The binder covered a mixed surface on an anti-sigma factor antagonist from Amycolatopsis. On one side lay loops with several acidic side chains and a phenylalanine. Beside them, helices presented cysteines, other nonpolar groups and an arginine.

Target sequence: MNTPFPAVSVPAELTITTTDHEGARVLTPVGDLDAATAHVFAEALTDAVELGRPVVADLSRVEFLGCAGIRALFTAHDRAVSFTVVCDGARSLRRCLDVTGASAMVAVHPTLSRALAAAVAS

Starting binder sequence: QYFFETKNPEAKKFLDKLRKLAKEENVEIEVNILDESKEAMALYPKFYEAIKAKAESLGEGEAARLHFYDENDELLMAAKIRRLPPQ

Predicted structure:
């Protein structure tokens, strides 16, 4: 039985890996996308978008997504030729994307393979 | 519509209390509110006290992530708290 007291964890530093897969640029942030770190993610998204190829943001390893991170996703959506997001439906982060309205604006897929398939088909 | 905006007046009051706490303790507080039902909001005072206690205890350069659950292991709120440099 969980109590209303928190489960406290040590925050991870943000790292972003960039990979290419079948013409799409995939960014995989690991850690927290918060007020202190979101600018790094926003810059990486800007670089990816400027290539003129589909961009996928794989949020599978993101442990906290704050307002600045959400804004980075919207900016990428507005600028990219194709922008999709990976977030499994069972994750609490998916509920965060739903509550903020991000999943209504940006295509969210449960797996990287599905996001890549959608990005390539366009 | 942004994540930290809510039309629920009680959730707005909770967020305003957190903003005041952040200024008082010189911390940055970011919150994901995932459930604004009457049942979940009844727990918010306890969540506030836990956030306040963590904010008061953070040392220089420290941060914490807090996850708040209901009796059924459903996540109701997530918070990130970071000690800001002295002003």
């Amino acid at each position: 039985m969980n109590t209303p007291f928190p489960a406290v964890s040590v925050p991870a530093e943000l790292t972003i890996t960039t990979t290419d897969h079948e013409g799409a640029r995939v960014l995989t942030p690991v850690g927290d996308l918060d007020a202190a770190t979101a600018h790094v993610f926003a810059e990486a998204l800007t670089d990816a978008v400027e290539l003129g190829r589909p961009v996928v943001a794989d949020l599978s390893r993101v442990e906290f997504l704050g307002c600045a991170g959400i804004r980075a996703l919207f900016t990428a959506h507005d600028r990219a030729v194709s922008f999709t997001v990976v977030c499994d439906g069972a994750r609490s982060l998916r509920r965060c994307l739903d509550v903020t309205g991000a999943s209504a604006m940006v295509a969210v897929h449960p797996t990287l393979s599905r996001a890549l398939a959608a990005a390539v088909a366009s | 519509q942004y994540f930290f905006e809510t039309k629920n007046p009680e959730a707005k009051k909770f967020l305003d209390k957190l903003r005041k706490l952040a200024k008082e303790e010189n911390v940055e507080i970011e919150v994901n509110i995932l459930d604004e039902s009457k049942e979940a909001m009844a727990l918010y005072p306890k969540f506030y006290e836990a956030i306040k206690a963590k904010a008061e205890s953070l040392g220089e350069g420290e941060a914490a992530r807090l996850h708040f659950y209901d009796e059924n292991d459903e996540l109701l709120m997530a918070a990130k708290i970071r000690r800001l440099p002295p002003q």

Every structure and outcome here was predicted by computer, and none was measured. Each round made substitutions in the binder's parent sequence, meaning the best design up to that point, and was compared with it.

## Round 1: Glu30Lys/Arg65Lys

Glu30, on the binder's first strand, lay against target Asp34, Ala35 and Phe64 and hydrogen-bonded to the Ala35 backbone. Arg65, on the second strand, formed a salt bridge with target Asp32 and touched Glu63. Owing to Glu30Lys/Arg65Lys, the predicted complex weakened sharply, and the parent stayed. No reliable binding arrangement emerged. Adding positive charge near an acidic patch was evidently not enough, though either substitution could have been responsible.

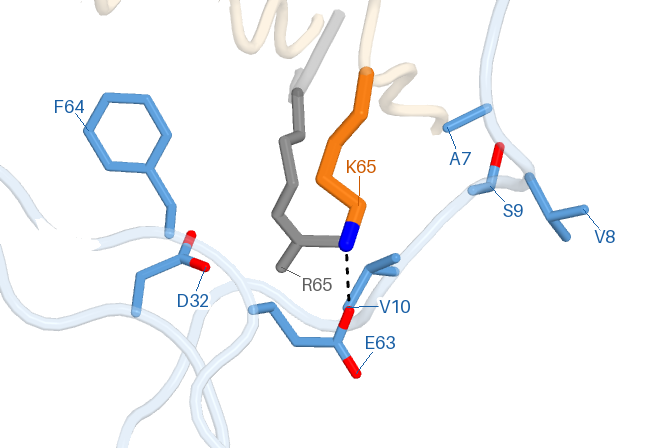
Arg65Lys, with the old side chain in gray, the new one in orange and target residues, including Asp32, Glu63 and Phe64, in blue. Dashes in these pictures mark polar contacts in a single prediction; the discussion ignores those that don't recur across predictions.

## Round 2: Gln1Thr/Ala63Leu

Neither Gln1, at the binder's tip, nor Ala63, on its second strand, touched the target consistently. The consequence of Gln1Thr/Ala63Leu was greatly weakened predicted binding, and both were dropped. The variant could not be placed with confidence, a result the contacts did not explain.

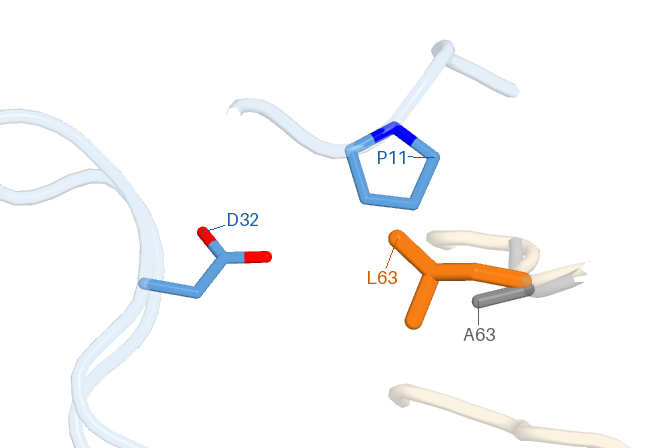
Ala63Leu, overlaid on the earlier design's pose, with target Pro11 and Asp32.

## Round 3: Glu30Asp/Tyr69Phe

Binder Glu30 sat close to the like charge of target Asp34, while Tyr69, on the second strand, grazed target Thr3 and Pro4. Glu30Asp/Tyr69Phe left the binder's modelled hold looser, so the parent remained. Asp30 kept the backbone hydrogen bond and the contact with target Phe64, but no longer rested on Asp34 and Ala35. Phe69 grazed the same residues as before. Glutamate's reach may have mattered more than its repulsion, although the lost tyrosine hydroxyl could also have contributed.

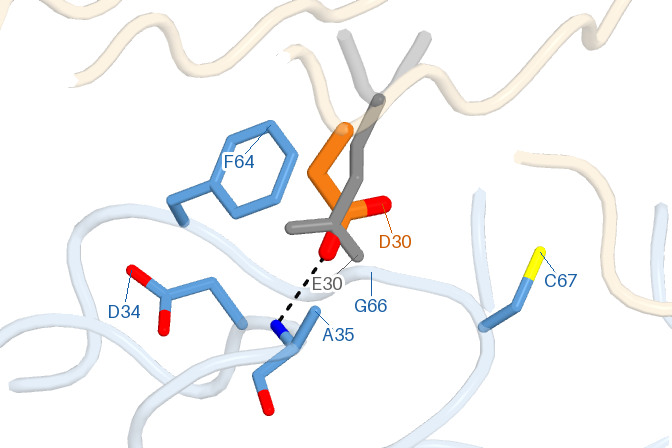
Glu30Asp, with target Asp34, Ala35 and Phe64.

## Round 4: Tyr2Asn/Leu75Asn

Both positions lay in binder loops. Tyr2 brushed target Arg71 and Thr100, while Leu75 rested on target Ser92 and hydrogen-bonded through its backbone to Arg95. Owing to Tyr2Asn/Leu75Asn, the predicted complex strengthened, and this became the parent sequence. Asn75 kept both contacts and added a hydrogen bond to Ser92, whereas Asn2 only skimmed target Cys67. An amide plausibly suited the serine hydroxyl better than leucine had, but the pair was not tested separately.

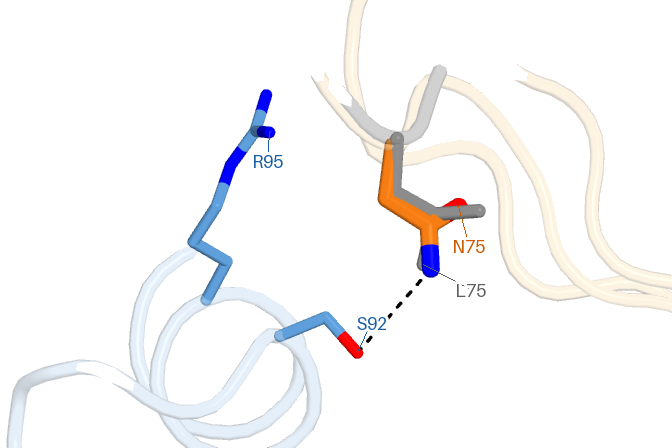
Leu75Asn, with target Ser92 and Arg95.

## Round 5: Asp35His

Asp35, in the loop after the binder's first strand, formed a salt bridge with target Arg95. The consequence of Asp35His was strengthened predicted binding, and it was carried forward. His35 lay against Arg95 and hydrogen-bonded to it, although binder Glu74 and Asn75 lost their bonds to that arginine. Elsewhere, binder His67 gained a hydrogen bond to the target Glu63 backbone, and Lys80 settled against target Asp32 and Asp34. Ring packing and better seating on the acidic loops may have outweighed the lost charge pairs.

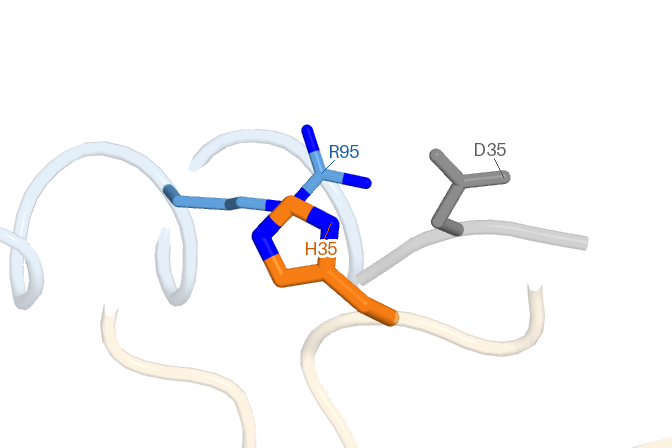
Asp35His, with target Arg95.

## Round 6: Leu34Phe/Lys80Phe

Binder loop residue Leu34 touched target Cys96 and made a backbone hydrogen bond to Arg95. Lys80, on the third strand, formed salt bridges with target Glu13, Asp32 and Asp34 and lay on Phe64. Leu34Phe/Lys80Phe left the computed hold far looser and was discarded. No dependable placement was found. Removing the charge that faced the acidic cluster was a likely cause, though extra bulk at position 34 could also have hurt.

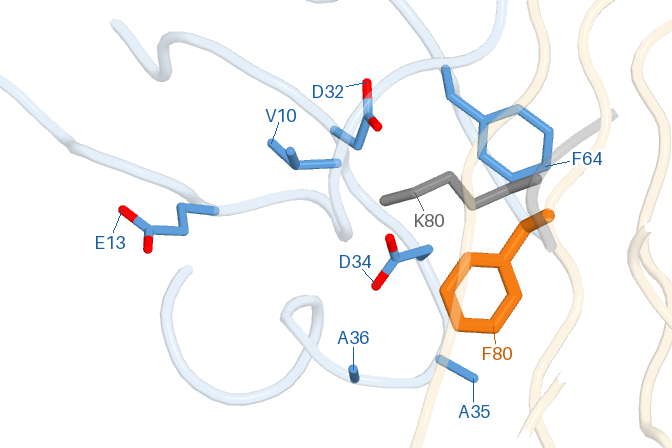
Lys80Phe, with target Glu13, Asp32, Asp34 and Phe64.

## Round 7: Lys80Phe

Here the binder's Lys80, with its salt bridges to the acidic cluster, was replaced alone. Owing to Lys80Phe, the modelled complex weakened greatly, and lysine was kept. The ring lay on target Asp34, Ala35, Ala36 and Phe64, but the binder shifted and its Glu30 lost the hydrogen bond to Ala35. Nonpolar contact apparently could not replace charge pairing. This substitution sufficed for a large loss, leaving the effect of Leu34Phe unknown.

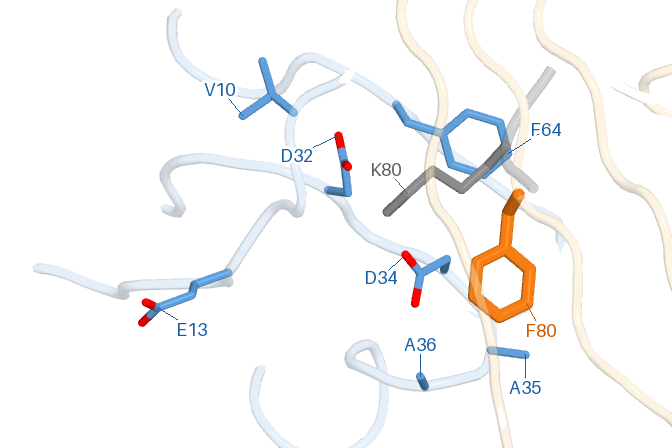
Lys80Phe, with target Asp34, Ala35, Ala36 and Phe64.

## Round 8: Lys46Ala/Tyr69Gly

Lys46, in the binder's second helix, had no lasting target contact, and Tyr69 just reached target Pro4. The consequence of Lys46Ala/Tyr69Gly was much weaker predicted binding, so the parent stood. Neither new residue engaged the target. The binder moved, and its Leu34 lost hold of target Arg95 and Cys96. Glycine, which favors strands poorly, may have loosened the sheet supporting the interface, though its effect was not isolated.

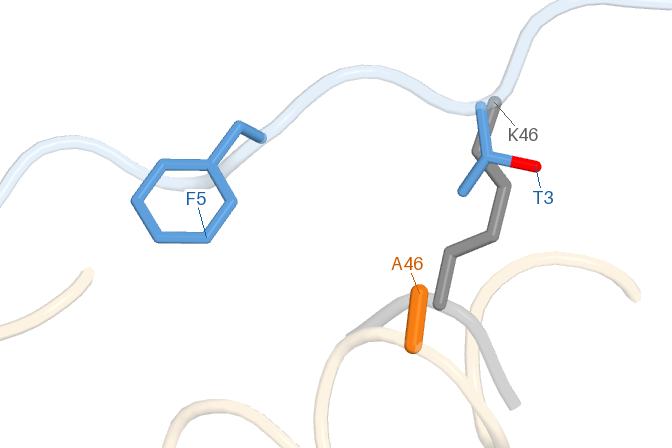
Lys46Ala, with target Thr3 and Phe5.

## Round 9: Lys80Asp

This substitution reversed the binder charge that paired with target Glu13, Asp32 and Asp34. Lys80Asp left the predicted hold far looser and was rejected. The variant had no credible position on the target, probably because aspartate was repelled by the cluster. Together with Lys80Phe, this pointed to a need for positive charge here.

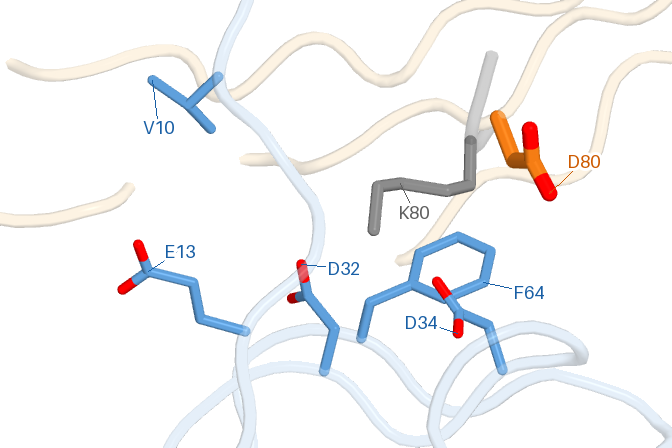
Lys80Asp, with target Glu13, Asp32 and Asp34.

## Round 10: Arg65Trp/Ala79Trp

Binder Arg65 paired with target Asp32 and lay along Glu63 and Phe64. Ala79, on the third strand, only grazed that phenylalanine. Owing to Arg65Trp/Ala79Trp, the computed complex weakened severely, and the parent was retained. No convincing arrangement resulted. The lost salt bridge, crowding by the large rings, or both could have been the cause.

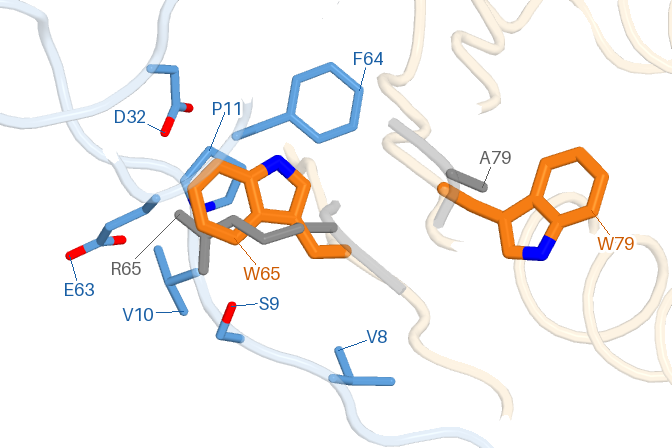
Arg65Trp/Ala79Trp, with target Asp32, Glu63 and Phe64.

## Round 11: Arg65Asn

The binder's Arg65, partner of target Asp32, was now changed alone. The consequence of Arg65Asn was weakened predicted binding, and arginine stayed. Asn65 hydrogen-bonded to target Asp32 and Glu63, touched Pro11 and paired backbone to backbone with Ser9. However, its salt bridge was gone, as was the one between binder Lys80 and target Glu13. Neutral hydrogen bonds seemed an incomplete replacement for arginine's long, charged side chain.

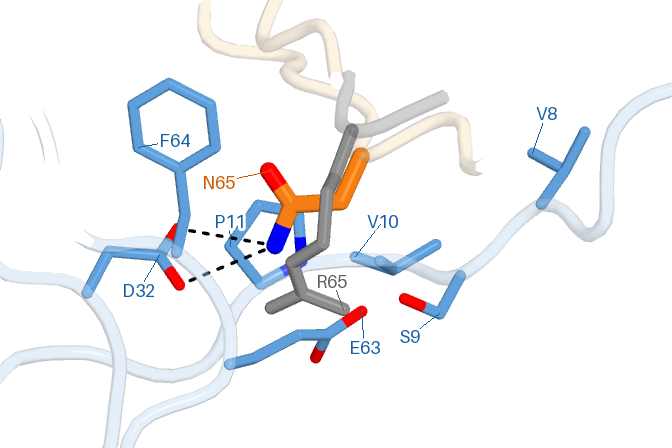
Arg65Asn, with target Ser9, Pro11, Asp32 and Glu63.

## Round 12: Lys46Trp/Arg65Val

Binder Lys46 made no regular contact, while Arg65 bridged to target Asp32. Lys46Trp/Arg65Val left the modelled hold much looser, and neither was kept. Trp46 reached target Thr3 and Pro4, and Val65 touched Pro11 and Phe64, with a backbone bond to Ser9. Yet the Asp32 bridge vanished, and binder Lys80 and Arg82 both lost target Glu13. The new packing probably could not repay those losses, though the blame could not be divided between the substitutions.

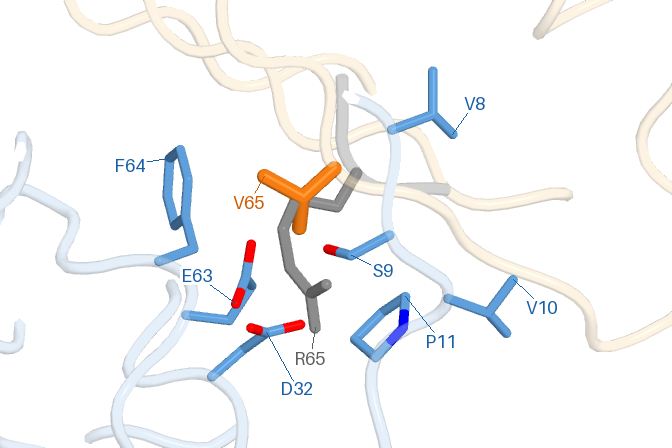
Arg65Val, with target Ser9, Pro11, Asp32 and Phe64.

## Round 13: Ala78Tyr/Arg82His

On the binder's third strand, Ala78 touched target Phe64, and Arg82 formed salt bridges with target Glu13 and Asp34 while resting on Ala36. Owing to Ala78Tyr/Arg82His, the predicted complex weakened greatly, and the pair was dropped. Tyr78 reached target Ser92 as well as Phe64, but His82 made no stable contact, and binder Phe3 came away from target Cys67 and Ile70. The shorter, mostly neutral histidine likely failed to hold the acids, and tyrosine's bulk may also have disturbed the fit.

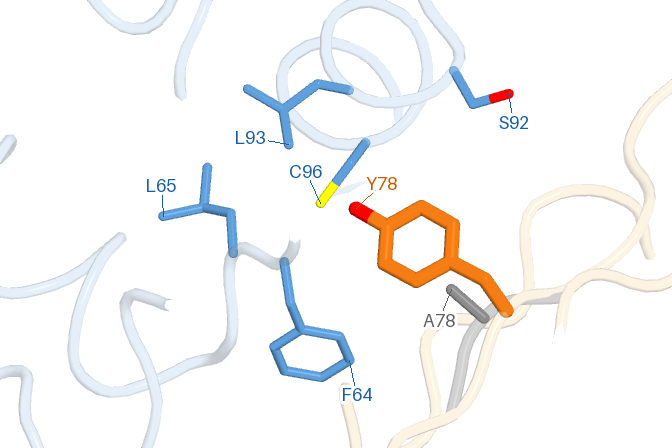
Ala78Tyr, with target Phe64, Ser92 and Cys96.

## Round 14: Gln1Tyr/Asn75Tyr

Binder Gln1 had no persistent partner, whereas Asn75 touched and hydrogen-bonded to target Ser92. The consequence of Gln1Tyr/Asn75Tyr was far weaker computed binding, leaving the parent in place. Tyr1 met target Val99, and Tyr75 spread over Ser92, Arg95 and Cys96 without the hydrogen bond. The binder shifted, and its Arg82 lost the bridge to target Asp34. Either ring may have gained local contact at the expense of the overall fit.

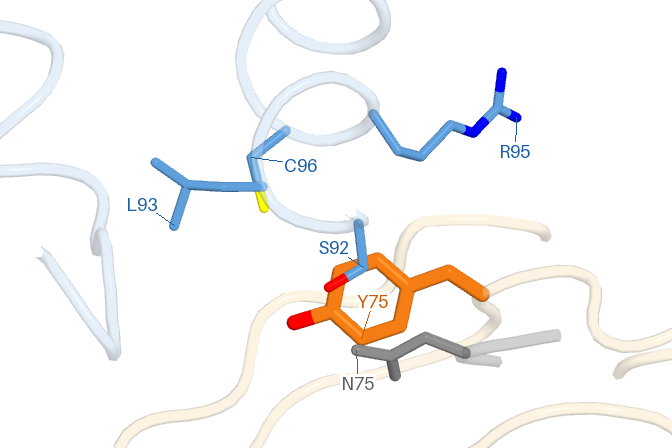
Asn75Tyr, with target Ser92, Arg95 and Cys96.

## Round 15: Glu30Ser/Leu58Tyr

Binder Glu30 lay on target Asp34, Ala35 and Phe64, and loop residue Leu58 had no steady partner. Glu30Ser/Leu58Tyr left the predicted hold far looser and was not adopted. The complex could not be modelled confidently. Serine removed the like charge but may have been too short to keep glutamate's contacts, and the role of Tyr58 remained unresolved.

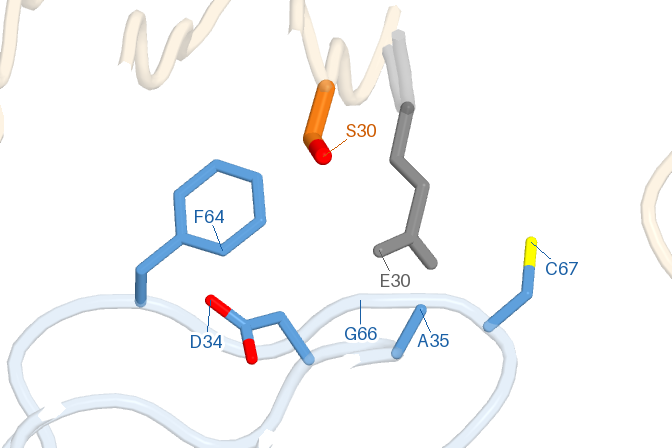
Glu30Ser, with target Asp34, Ala35 and Phe64.

## Round 16: Asn32Glu/Ala64Glu

Asn32, on the binder's first strand, touched target Phe64 and hydrogen-bonded to the Leu65 backbone. Ala64, on the second strand, skimmed target Val8 and Ser9. Owing to Asn32Glu/Ala64Glu, the modelled complex weakened sharply, and the parent stayed. No trustworthy placement appeared. Unlike asparagine, a glutamate side chain cannot normally donate a hydrogen bond, and either new negative charge may have been unwelcome near the acidic loops.

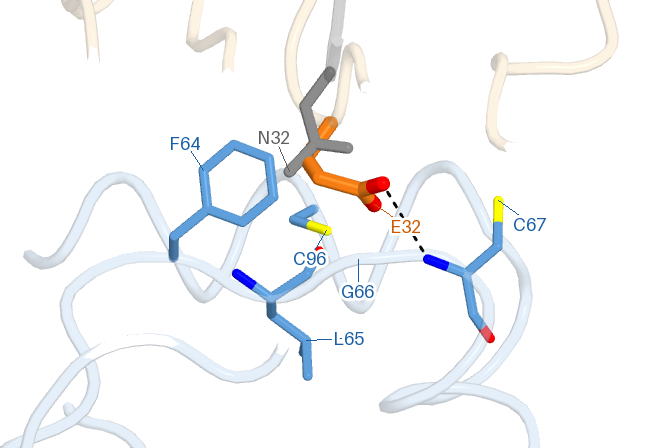
Asn32Glu, with target Phe64, Leu65 and Cys96.

## Round 17: Phe3Tyr/Arg83Lys

Phe3, in the binder's opening loop, rested on target Cys67, Ile70 and Thr100. Arg83, on the third strand, had no consistent contact. The consequence of Phe3Tyr/Arg83Lys was greatly strengthened predicted binding, and both were kept. Tyr3 retained those contacts and extended to target Arg71 and Phe74, while Lys83 remained unengaged. Binder His35 lost its hydrogen bond to target Arg95 but still lay against it. Wider coverage of the helix by tyrosine was the likelier explanation, although no variant separated the substitutions.

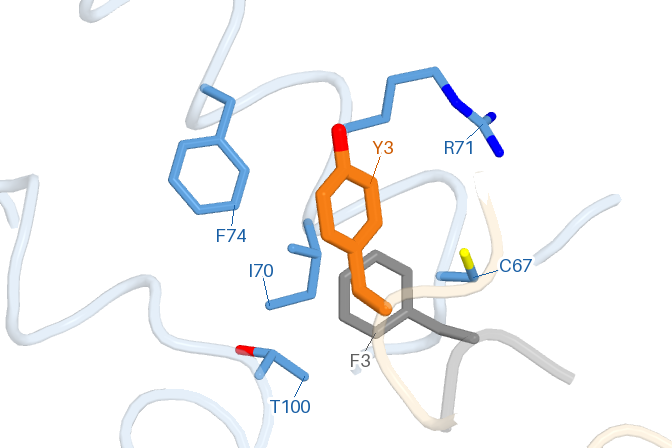
Phe3Tyr, with target Cys67, Ile70, Arg71, Phe74 and Thr100.

## What the predictions favored

The best design carried Tyr2Asn/Phe3Tyr/Asp35His/Leu75Asn/Arg83Lys. It was predicted to bind far better than the starting design, with a confidently modelled interface.

Final binder sequence: QNYFETKNPEAKKFLDKLRKLAKEENVEIEVNILHESKEAMALYPKFYEAIKAKAESLGEGEAARLHFYDENDENLMAAKIRKLPPQ

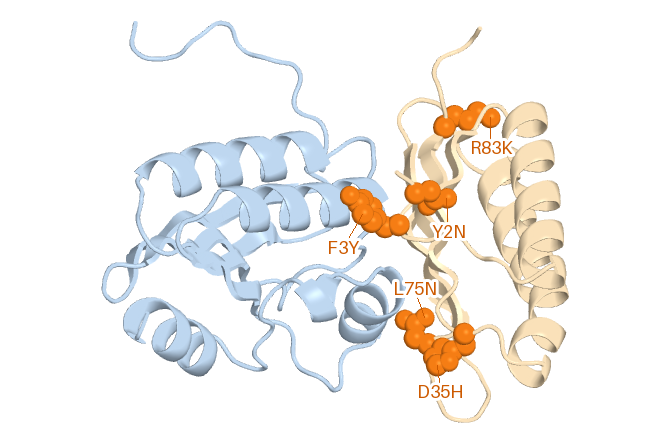
The whole final complex, with the target in pale blue, the binder in pale orange and side chains that differ from the start as orange spheres.

Against the target's acidic Glu13, Asp32 and Asp34, the predictions favored long, positive side chains: binder Lys80, Arg65 and Arg82. The evidence was strongest for Lys80 and Arg65, which were each replaced alone. Beside them, binder Glu30 and Asn32 touched target Phe64 and bonded to the target backbone, and small Ala78 met the same ring. Every variant replacing these fared worse, though always with a second substitution.

On the target's helices, the favored design placed aromatic Tyr3 and Phe4 over the patch around Cys67, Ile70 and Thr100, and Leu34 against Arg95 and Cys96. Target Arg95 was better served by histidine than aspartate at binder position 35, and target Ser92 appeared to suit the compact, polar Asn75.

The predictions argued against removing positive charge opposite the acidic cluster and, less directly, against adding acids nearby, shortening binder Glu30, putting glycine in the sheet or introducing large rings at positions 75, 78 and 79. New contacts generally did not pay when they came at the cost of the existing salt bridges to the acidic loops.